The site on this NUDIX domain-containing protein from Dermacoccaceae poses a mixed chemical problem. Aromatic and aliphatic side chains sit among histidines, charges of both signs and exposed loop backbone, so a binder has to cover greasy surface without stranding the polar groups beside it. The binder here is a helical minibinder of 82 residues. Nothing is measured experimentally: both the structures and the binding effects are computational predictions.

Target sequence: MTFADLQRDAHRVLSDWQAPDAAQEAVRREYLDHLSAHADAVSRDGVPHHLTSGGFVFDPTLEQVALVLHTKAQLWLQPGGHFEQTDATVVDAALREIREETGLPVRAEQAVVVDLHHHDLSAAFGRCRSHRDIRVAVVLDEPAEVVCSQESDRAAWWPVDALPSPTDPDLPATVSRVRDQLRAASPRRAGRPTESAAAPNRS

Starting binder: SRLSDLSPEELEEFFRMVRLVRALERDGEYDIFAAFVRDKLGDGVNTGDADAVIDELYRHPKEFLKVYREFSRDFVYQDRYR

The predicted pose of the binder on its target:
């Protein structure tokens, strides 16, 4: 596989993707314009404004999400990174990052594109000037444990409605929106409902 | 603004910022923080070394928390791909 093949796959993925709202549709169109303007947009060694990928892994009930702690910055975030020439597709790149950072047994058949996120970077950080992230979601078929390695940041499961602090400021809203979209697309993903006391009716 | 003006949550964040500056200094990466501070706040801030900038953090904690939040995000996205 080559970065040219990845560029074509990114264009296909974004062209076929049905954005969940107008804000995401605007980002999708901007990404497509960027890919059309720069044949090297998926390579970290190409233009300094390039695409990246990563994603969110949810447990089978859509109640927990896997996050990684960046130890030096003490910041929780989703798995992700730059494309590599050996990545066959955008989805494969996202899954590679998820496996490397969390050890979770994710498969391409489980993955759907759910979010696009554009982040500008200060010139102080060197060559990369922005990331155009393409984010997948994976819902596991069965519960799995994350694997923390001594060489990586810490990985853990967190309740979707009680993410750790600190995170990227927009991460809680993004995770909650993605969970709700997945739930609406396949309402049976949550498994058997847990019985609970009914809320009081007040007037 | 003083440290006493910070919420408990902001105070924890402030000390995370101080620890990050020290970690960058230890790893020979302080200059990236110094450059970011100059870019956001201008050349009037003393960024000569980690001790100098930490003194600035204590004098203007809320202003630097804003800068730190932007820095942390950029730093994480750059560093994780090394």

Each variant is made from the best design so far, called the reference, and compared with it. Mutations always refer to the binder.

## Variant 1: Phe71Tyr + Arg73Glu

The Phe71Tyr + Arg73Glu form of the binder is predicted to grip the target far less tightly. In the reference, both positions lie on helix 4. Phe71 rests against target Phe125, while Arg73 hydrogen-bonds to target His117 and His119 and forms salt bridges with Asp168 and Asp170.

The variant has no reliable modelled placement, so its contacts are unknown. Putting a carboxylate beside two aspartates is a likely cause, but the added tyrosine hydroxyl could also contribute. The starting design remains the reference.

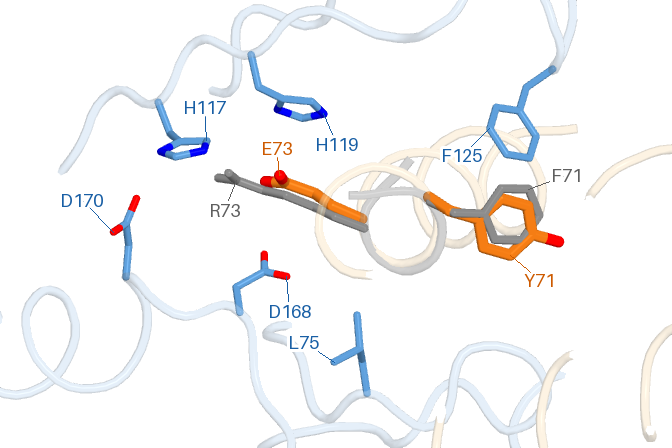
Arg73Glu and Phe71Tyr, with old side chains in gray, new ones in orange, and target residues including His117, His119, Phe125, Asp168 and Asp170 in blue. Here and below, any dashes link polar atoms that lie close in one sampled model; the discussion ignores those that don't recur across predictions.

## Variant 2: Ile32Leu

Consider Ile32Leu, which tends to leave predicted binding alone. On helix 2, Ile32 lies against target Ala124 and Phe125, whereas leucine, branched one carbon farther out, only grazes Ala124. Binder Arg80 also loses its contact with target Pro79 and its salt bridge to Glu101. These losses apparently cost little, but with no gain, isoleucine stays.

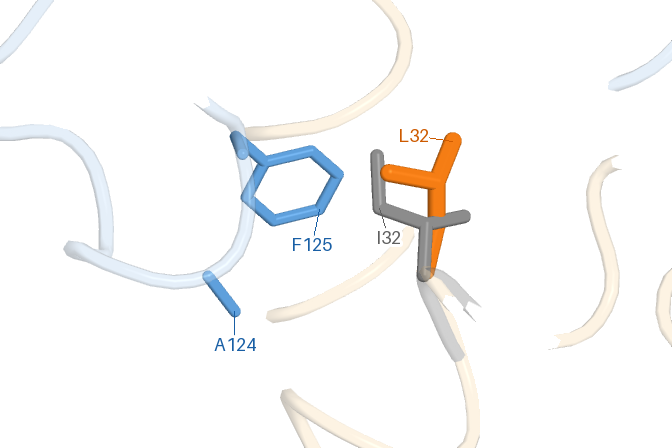
Ile32Leu beside target Ala124 and Phe125.

## Variant 3: Tyr81His

Predicted binding with Tyr81His holds. At the end of helix 4, Tyr81 contacts target Gly80, Gly81, His82 and His131 and hydrogen-bonds to the Gly81 backbone. Histidine gives up that bond and the Gly80 contact, but adds hydrogen bonds to target His82 and His131 and keeps the main-chain bond to target Arg44. It looks like an even trade, and the reference is unchanged.

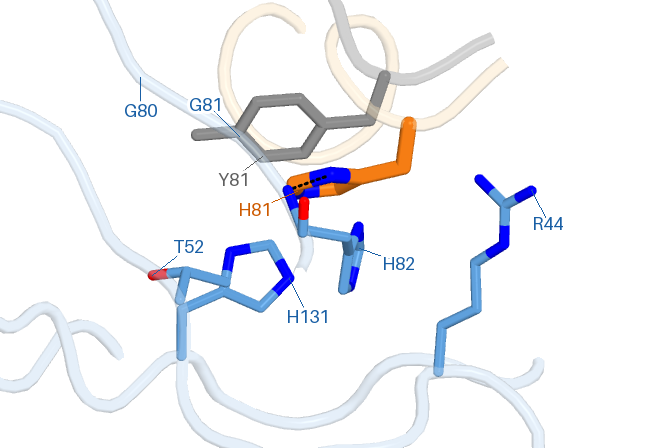
Tyr81His with target Arg44, Gly80, Gly81, His82 and His131.

## Variant 4: Asp74Gln

Taken on its own, Asp74Gln appears to favor binding in the prediction. On helix 4, Asp74 touches target Leu121 and Phe125 and hydrogen-bonds to His119 and the Ser122 backbone. Glutamine keeps all but the His119 bond, and binder Tyr77 gains a hydrogen bond to target Asp168.

A neutral amide is generally cheaper to bury beside hydrophobic groups than a carboxylate, which may explain the gain along with the new tyrosine bond. This variant becomes the reference.

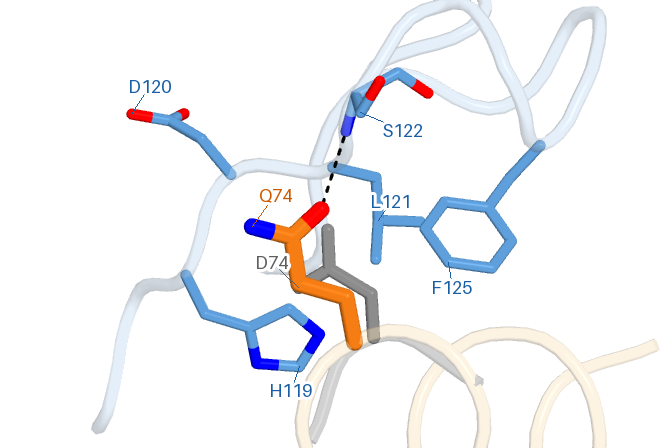
Asp74Gln among target His119, Leu121, Ser122 and Phe125.

## Variant 5: Glu29Asp + Arg80Val

For the Glu29Asp + Arg80Val variant, the modelled interface binds about the same. Shortening Glu29 on helix 2 reduces its salt bridge with target Lys72 to a glancing contact. On helix 4, Arg80 lies along target Leu77, Pro79 and Gly80, bonds to the Gln78 and Gly80 backbone, and pairs with Glu101. Valine contacts target His70 instead.

Elsewhere, binder Tyr77 gains a hydrogen bond to target Arg135, and binder Tyr81 trades target His82 and His131 for Gln78 and Asp133. This rearrangement may offset the losses. Neither mutation is kept.

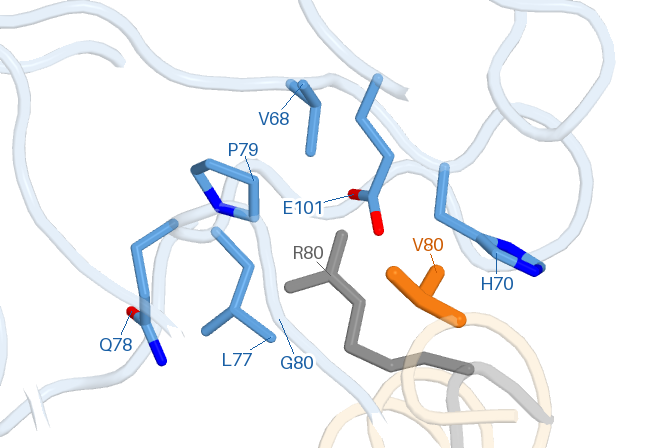
Arg80Val with target His70, Leu77, Gln78, Pro79, Gly80 and Glu101.

## Variant 6: Val76His + Arg80Leu

The Val76His + Arg80Leu form is expected to hold the target much more loosely. In the reference, Val76 on helix 4 nestles among target His70, Leu75 and Leu77, and binder Arg80 reaches the neighboring loop. The variant yields no trustworthy complex to inspect.

Because the previous variant tolerates losing Arg80, suspicion falls on the larger, more polar histidine in valine's place, although this pair cannot establish that. Both mutations are dropped.

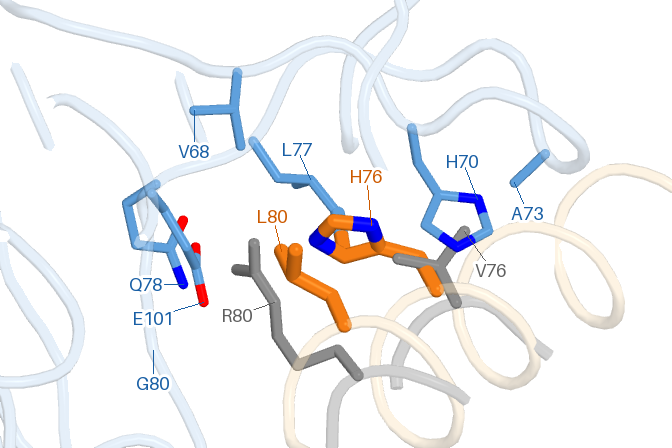
Arg80Leu and Val76His near target His70, Leu77, Gln78, Gly80 and Glu101.

## Variant 7: Leu20Glu + Gln78Met

Computed binding with Leu20Glu + Gln78Met worsens. Leu20 on helix 1 leans on target Lys72, while glutamate only brushes Thr71, Lys72 and Gln74. On helix 4, methionine preserves the contact that Gln78 makes with target Phe125.

Binder Ala23 and Asp27 both lose their hold on target Lys72, and new contacts, including a salt bridge from binder Asp79 to that lysine, do not make up the difference. Disturbed packing around the lysine is a plausible cause, though neither mutation is isolated. The reference stands.

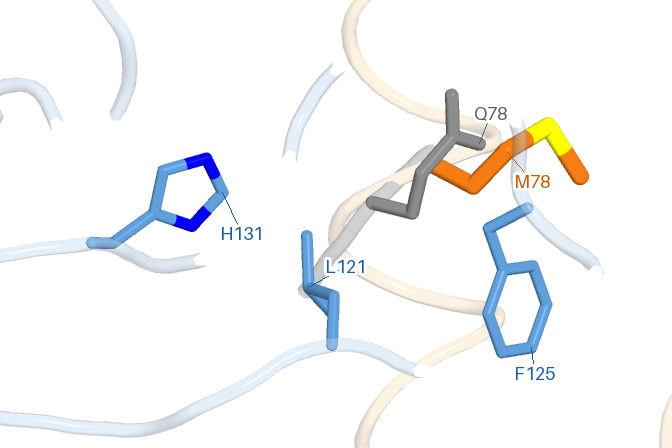
Gln78Met beside target Leu121, Phe125 and His131.

## Variant 8: Val76Gly

By itself, Val76Gly appears to strongly disfavor predicted binding. Glycine removes the side chain that fits against target His70, Leu75 and Leu77, and no dependable bound arrangement emerges. This time the effect belongs to position 76 alone. Lost hydrophobic packing is the likely reason, and glycine may also loosen helix 4. Valine stays.

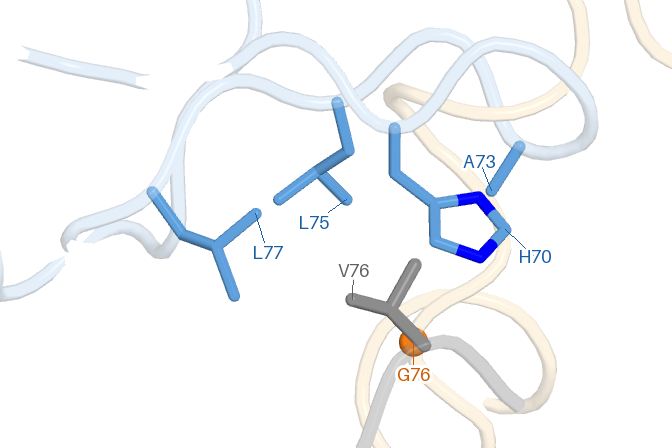
Val76Gly laid onto the earlier design's pose, with target His70, Ala73, Leu75 and Leu77.

## Variant 9: Asp39Glu + Phe75Tyr

For Asp39Glu + Phe75Tyr, the interface is predicted to bind better. Asp39 on helix 2 scarcely reaches target Ser122, but glutamate, one methylene longer, hydrogen-bonds to it. On helix 4, tyrosine retains the ring contacts of Phe75 with target His70, Lys72 and Phe125 and adds a hydrogen bond to Lys72.

Each mutation adds a polar interaction without sacrificing packing, so either or both could be responsible. Both enter the reference.

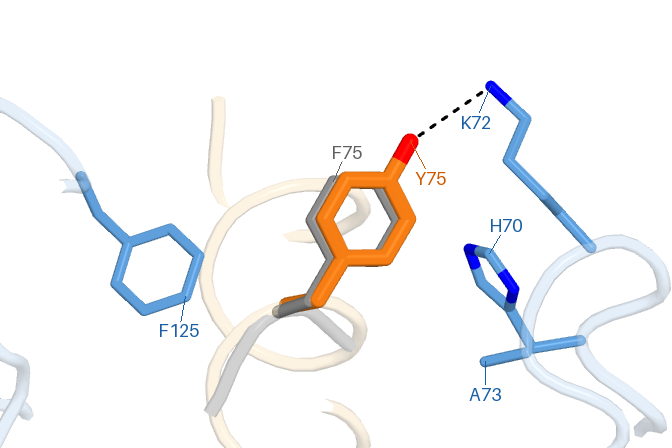
Phe75Tyr with target His70, Lys72, Ala73 and Phe125.

## Variant 10: Arg82Gln

The Arg82Gln form grips the target about as tightly in the model. This terminal binder residue hydrogen-bonds to target Arg44 through its own backbone, before and after the mutation. That probably explains why the side-chain swap matters so little. The reference keeps arginine.

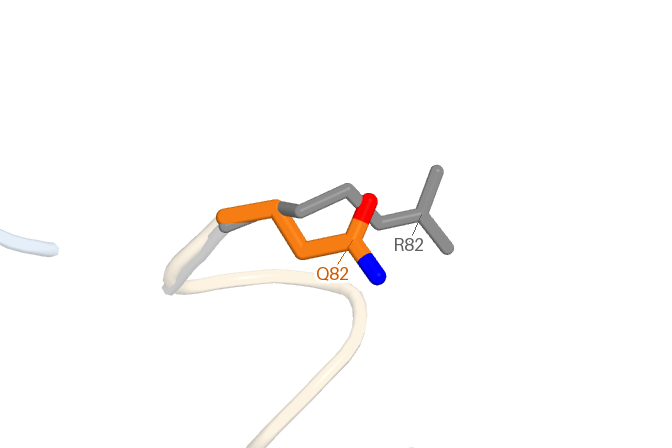
Arg82Gln, with no target residue close enough to be drawn.

## Variant 11: Tyr77Thr + Arg82Trp

Consider Tyr77Thr + Arg82Trp, which sharply worsens predicted binding. From helix 4, Tyr77 lies against target His119 and hydrogen-bonds to Asp168. The much shorter threonine loses both interactions and touches target Leu121 and His131 instead. Tryptophan at the binder's end loses the backbone bond to target Arg44 and finds no lasting partner.

Losing tyrosine's reach seems a likely cause, but the two effects cannot be separated. Neither mutation is carried forward.

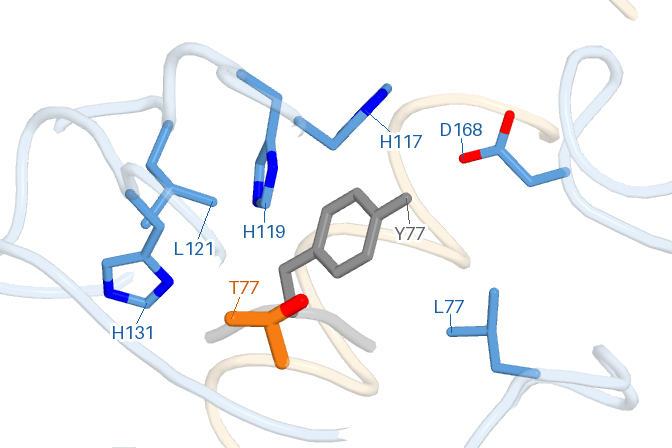
Tyr77Thr among target His119, Leu121, His131 and Asp168.

## Variant 12: Glu39His + Gln78Ile

Modelled binding with Glu39His + Gln78Ile falls steeply. Histidine exchanges the hydrogen bond to target Ser122 for contact with Ala124. Isoleucine keeps glutamine's contact with target Phe125 and adds Leu121.

Meanwhile, binder Ala35 comes away from target Ala124, and binder Tyr75 from target Phe125. The local gains thus seem to come at the expense of the surrounding fit. The reference is retained.

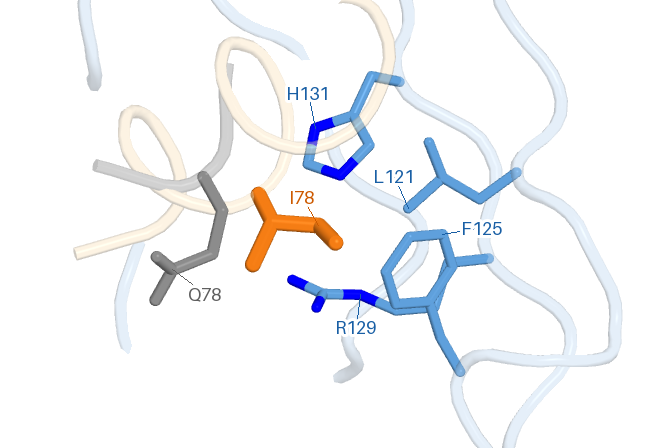
Gln78Ile with target Leu121, Phe125, Arg129 and His131.

## Variant 13: Gln78Trp + Tyr81Asn

Taken together, Gln78Trp + Tyr81Asn appear to favor predicted binding. Where glutamine touches only target Phe125, tryptophan covers Leu121 too and hydrogen-bonds to the Phe125 backbone. Asparagine keeps tyrosine's contacts with target Gly81, His82 and His131, loses Thr52, and adds a bond to the His82 backbone. Binder Arg80 loses its salt bridge to target Glu101.

An indole offers both a broad nonpolar face and an NH donor, a combination that methionine and isoleucine lack. That may suit this patch, although asparagine could also account for the gain. The pair becomes part of the reference.

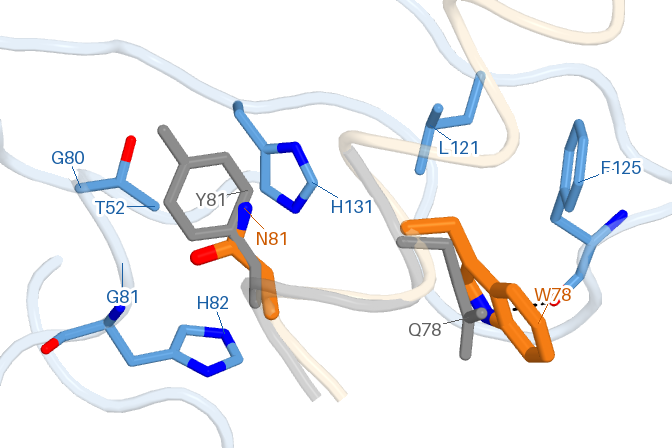
Tyr81Asn and Gln78Trp with target Gly81, His82, Leu121, Phe125 and His131.

## Variant 14: Ile32Phe + Phe36His

For the Ile32Phe + Phe36His variant, the computed interface binds worse. Phenylalanine at binder position 32 keeps isoleucine's contacts with target Ala124 and Phe125. One turn along helix 2, Phe36 covers target Ser122, Ala124 and Phe125, but histidine merely skims Ser122.

New contacts from binder Arg16 to target Gln74 and binder Tyr77 to target Leu77 do not compensate. Lost hydrophobic cover at position 36 is the simplest reading, and both mutations are set aside.

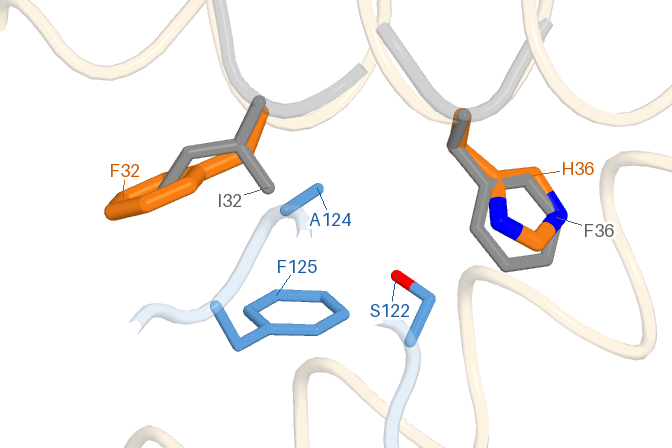
Ile32Phe and Phe36His beside target Ser122, Ala124 and Phe125.

## Variant 15: Phe36Met + Trp78Val

The Phe36Met + Trp78Val form is predicted to grip far more weakly. Methionine keeps contact with target Ser122 and Phe125 but loses Ala124. Valine still touches target Leu121 and Phe125 but cannot supply tryptophan's hydrogen bond. Among other shifts, binder Tyr77 loses its bond to target Asp168.

Removing two aromatic side chains from around target Phe125 probably leaves a poorer fit, even though most of their partners remain in reach. The reference does not change.

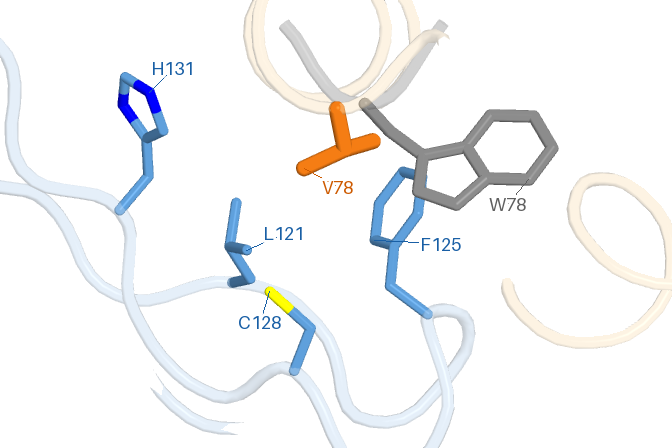
Trp78Val with target Leu121, Phe125, Cys128 and His131.

## Variant 16: Asp79Gln + Asn81His

Consider Asp79Gln + Asn81His, which tends to worsen modelled binding. On helix 4, glutamine preserves the hydrogen bond from Asp79 to target His70 but removes a negative charge. Histidine adds contact with target Thr52 and loses asparagine's bond to the His82 backbone. Binder Arg73 also loses its salt bridge to target Asp168.

Histidine and tyrosine fare alike in variant 3, so this may reflect giving up an advantage of asparagine, or it may come from position 79. Neither mutation is kept.

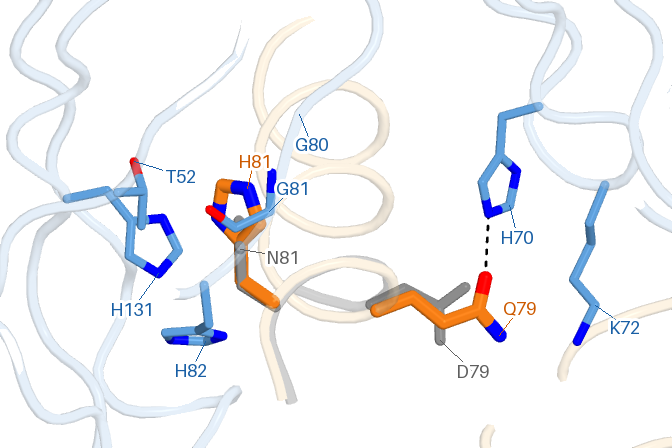
Asn81His and Asp79Gln with target Thr52, His70, Lys72, His82 and His131.

## Variant 17: Ser4Asp + Ala23Asp

Predicted binding with Ser4Asp + Ala23Asp holds roughly steady. Binder position 4 sits in a loop and makes no consistent target contact in either form. On helix 1, aspartate rests against target Lys72 as alanine does, without forming a salt bridge. Placing opposite charges near each other evidently need not help, and the reference stays.

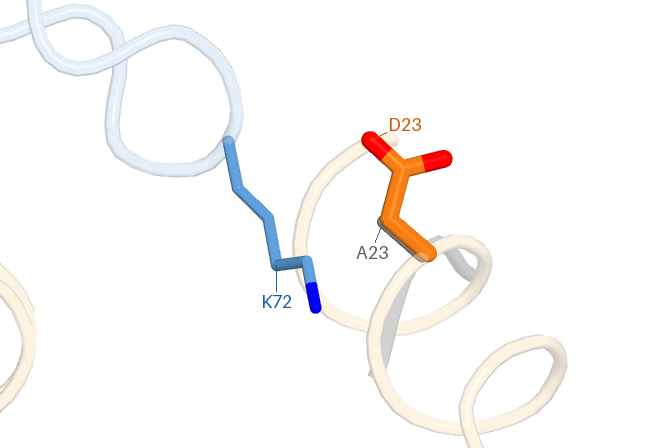
Ala23Asp beside target Lys72.

## The resulting design

The best design overall is variant 13, which carries Asp39Glu + Asp74Gln + Phe75Tyr + Gln78Trp + Tyr81Asn. It is predicted to bind far better than the start, and its interface is modelled with confidence.

Final binder: SRLSDLSPEELEEFFRMVRLVRALERDGEYDIFAAFVREKLGDGVNTGDADAVIDELYRHPKEFLKVYREFSRQYVYWDRNR

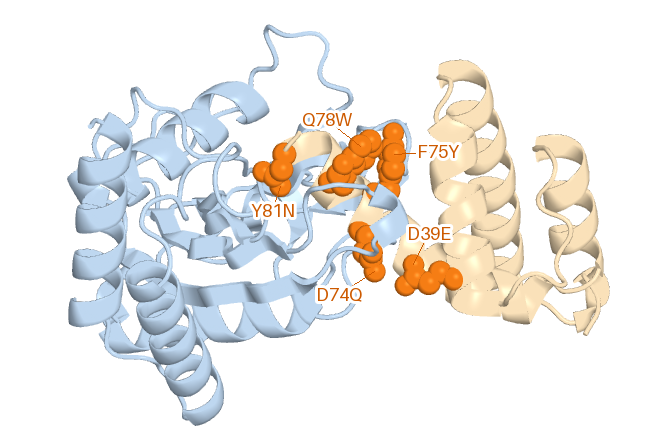
The whole final complex, with the target in pale blue, the binder in pale orange, and side chains that differ from the start as orange spheres.

The predictions favor an interface carried by helix 4, with helix 2 helping to enclose target Phe125. Around that ring, they prefer binder Phe36, a neutral Gln74, and Tyr75 and Trp78, whose aromatic side chains also form hydrogen bonds. Compact, hydrophobic Val76 suits the patch at target His70, Leu75 and Leu77. Of these preferences, only those at 74 and 76 rest on single mutations.

For the polar surroundings, the favored binder offers Arg73 and Tyr77 to the target's acidic patch around Asp168, Glu39 to target Ser122, Asp79 to target His70, and Asn81 to the backbone of target His82. It also keeps Leu20 against target Lys72. Binder positions 4, 23, 29, 32, 80 and 82 each tolerate at least one substitution.

With the caveat that paired mutations share the blame, the predictions argue against an acid at binder position 20 or 73, glycine or histidine at 76, histidine at 39, and an aliphatic side chain at 78. They also argue against giving up the phenylalanine at 36 or the long reach of tyrosine at 77.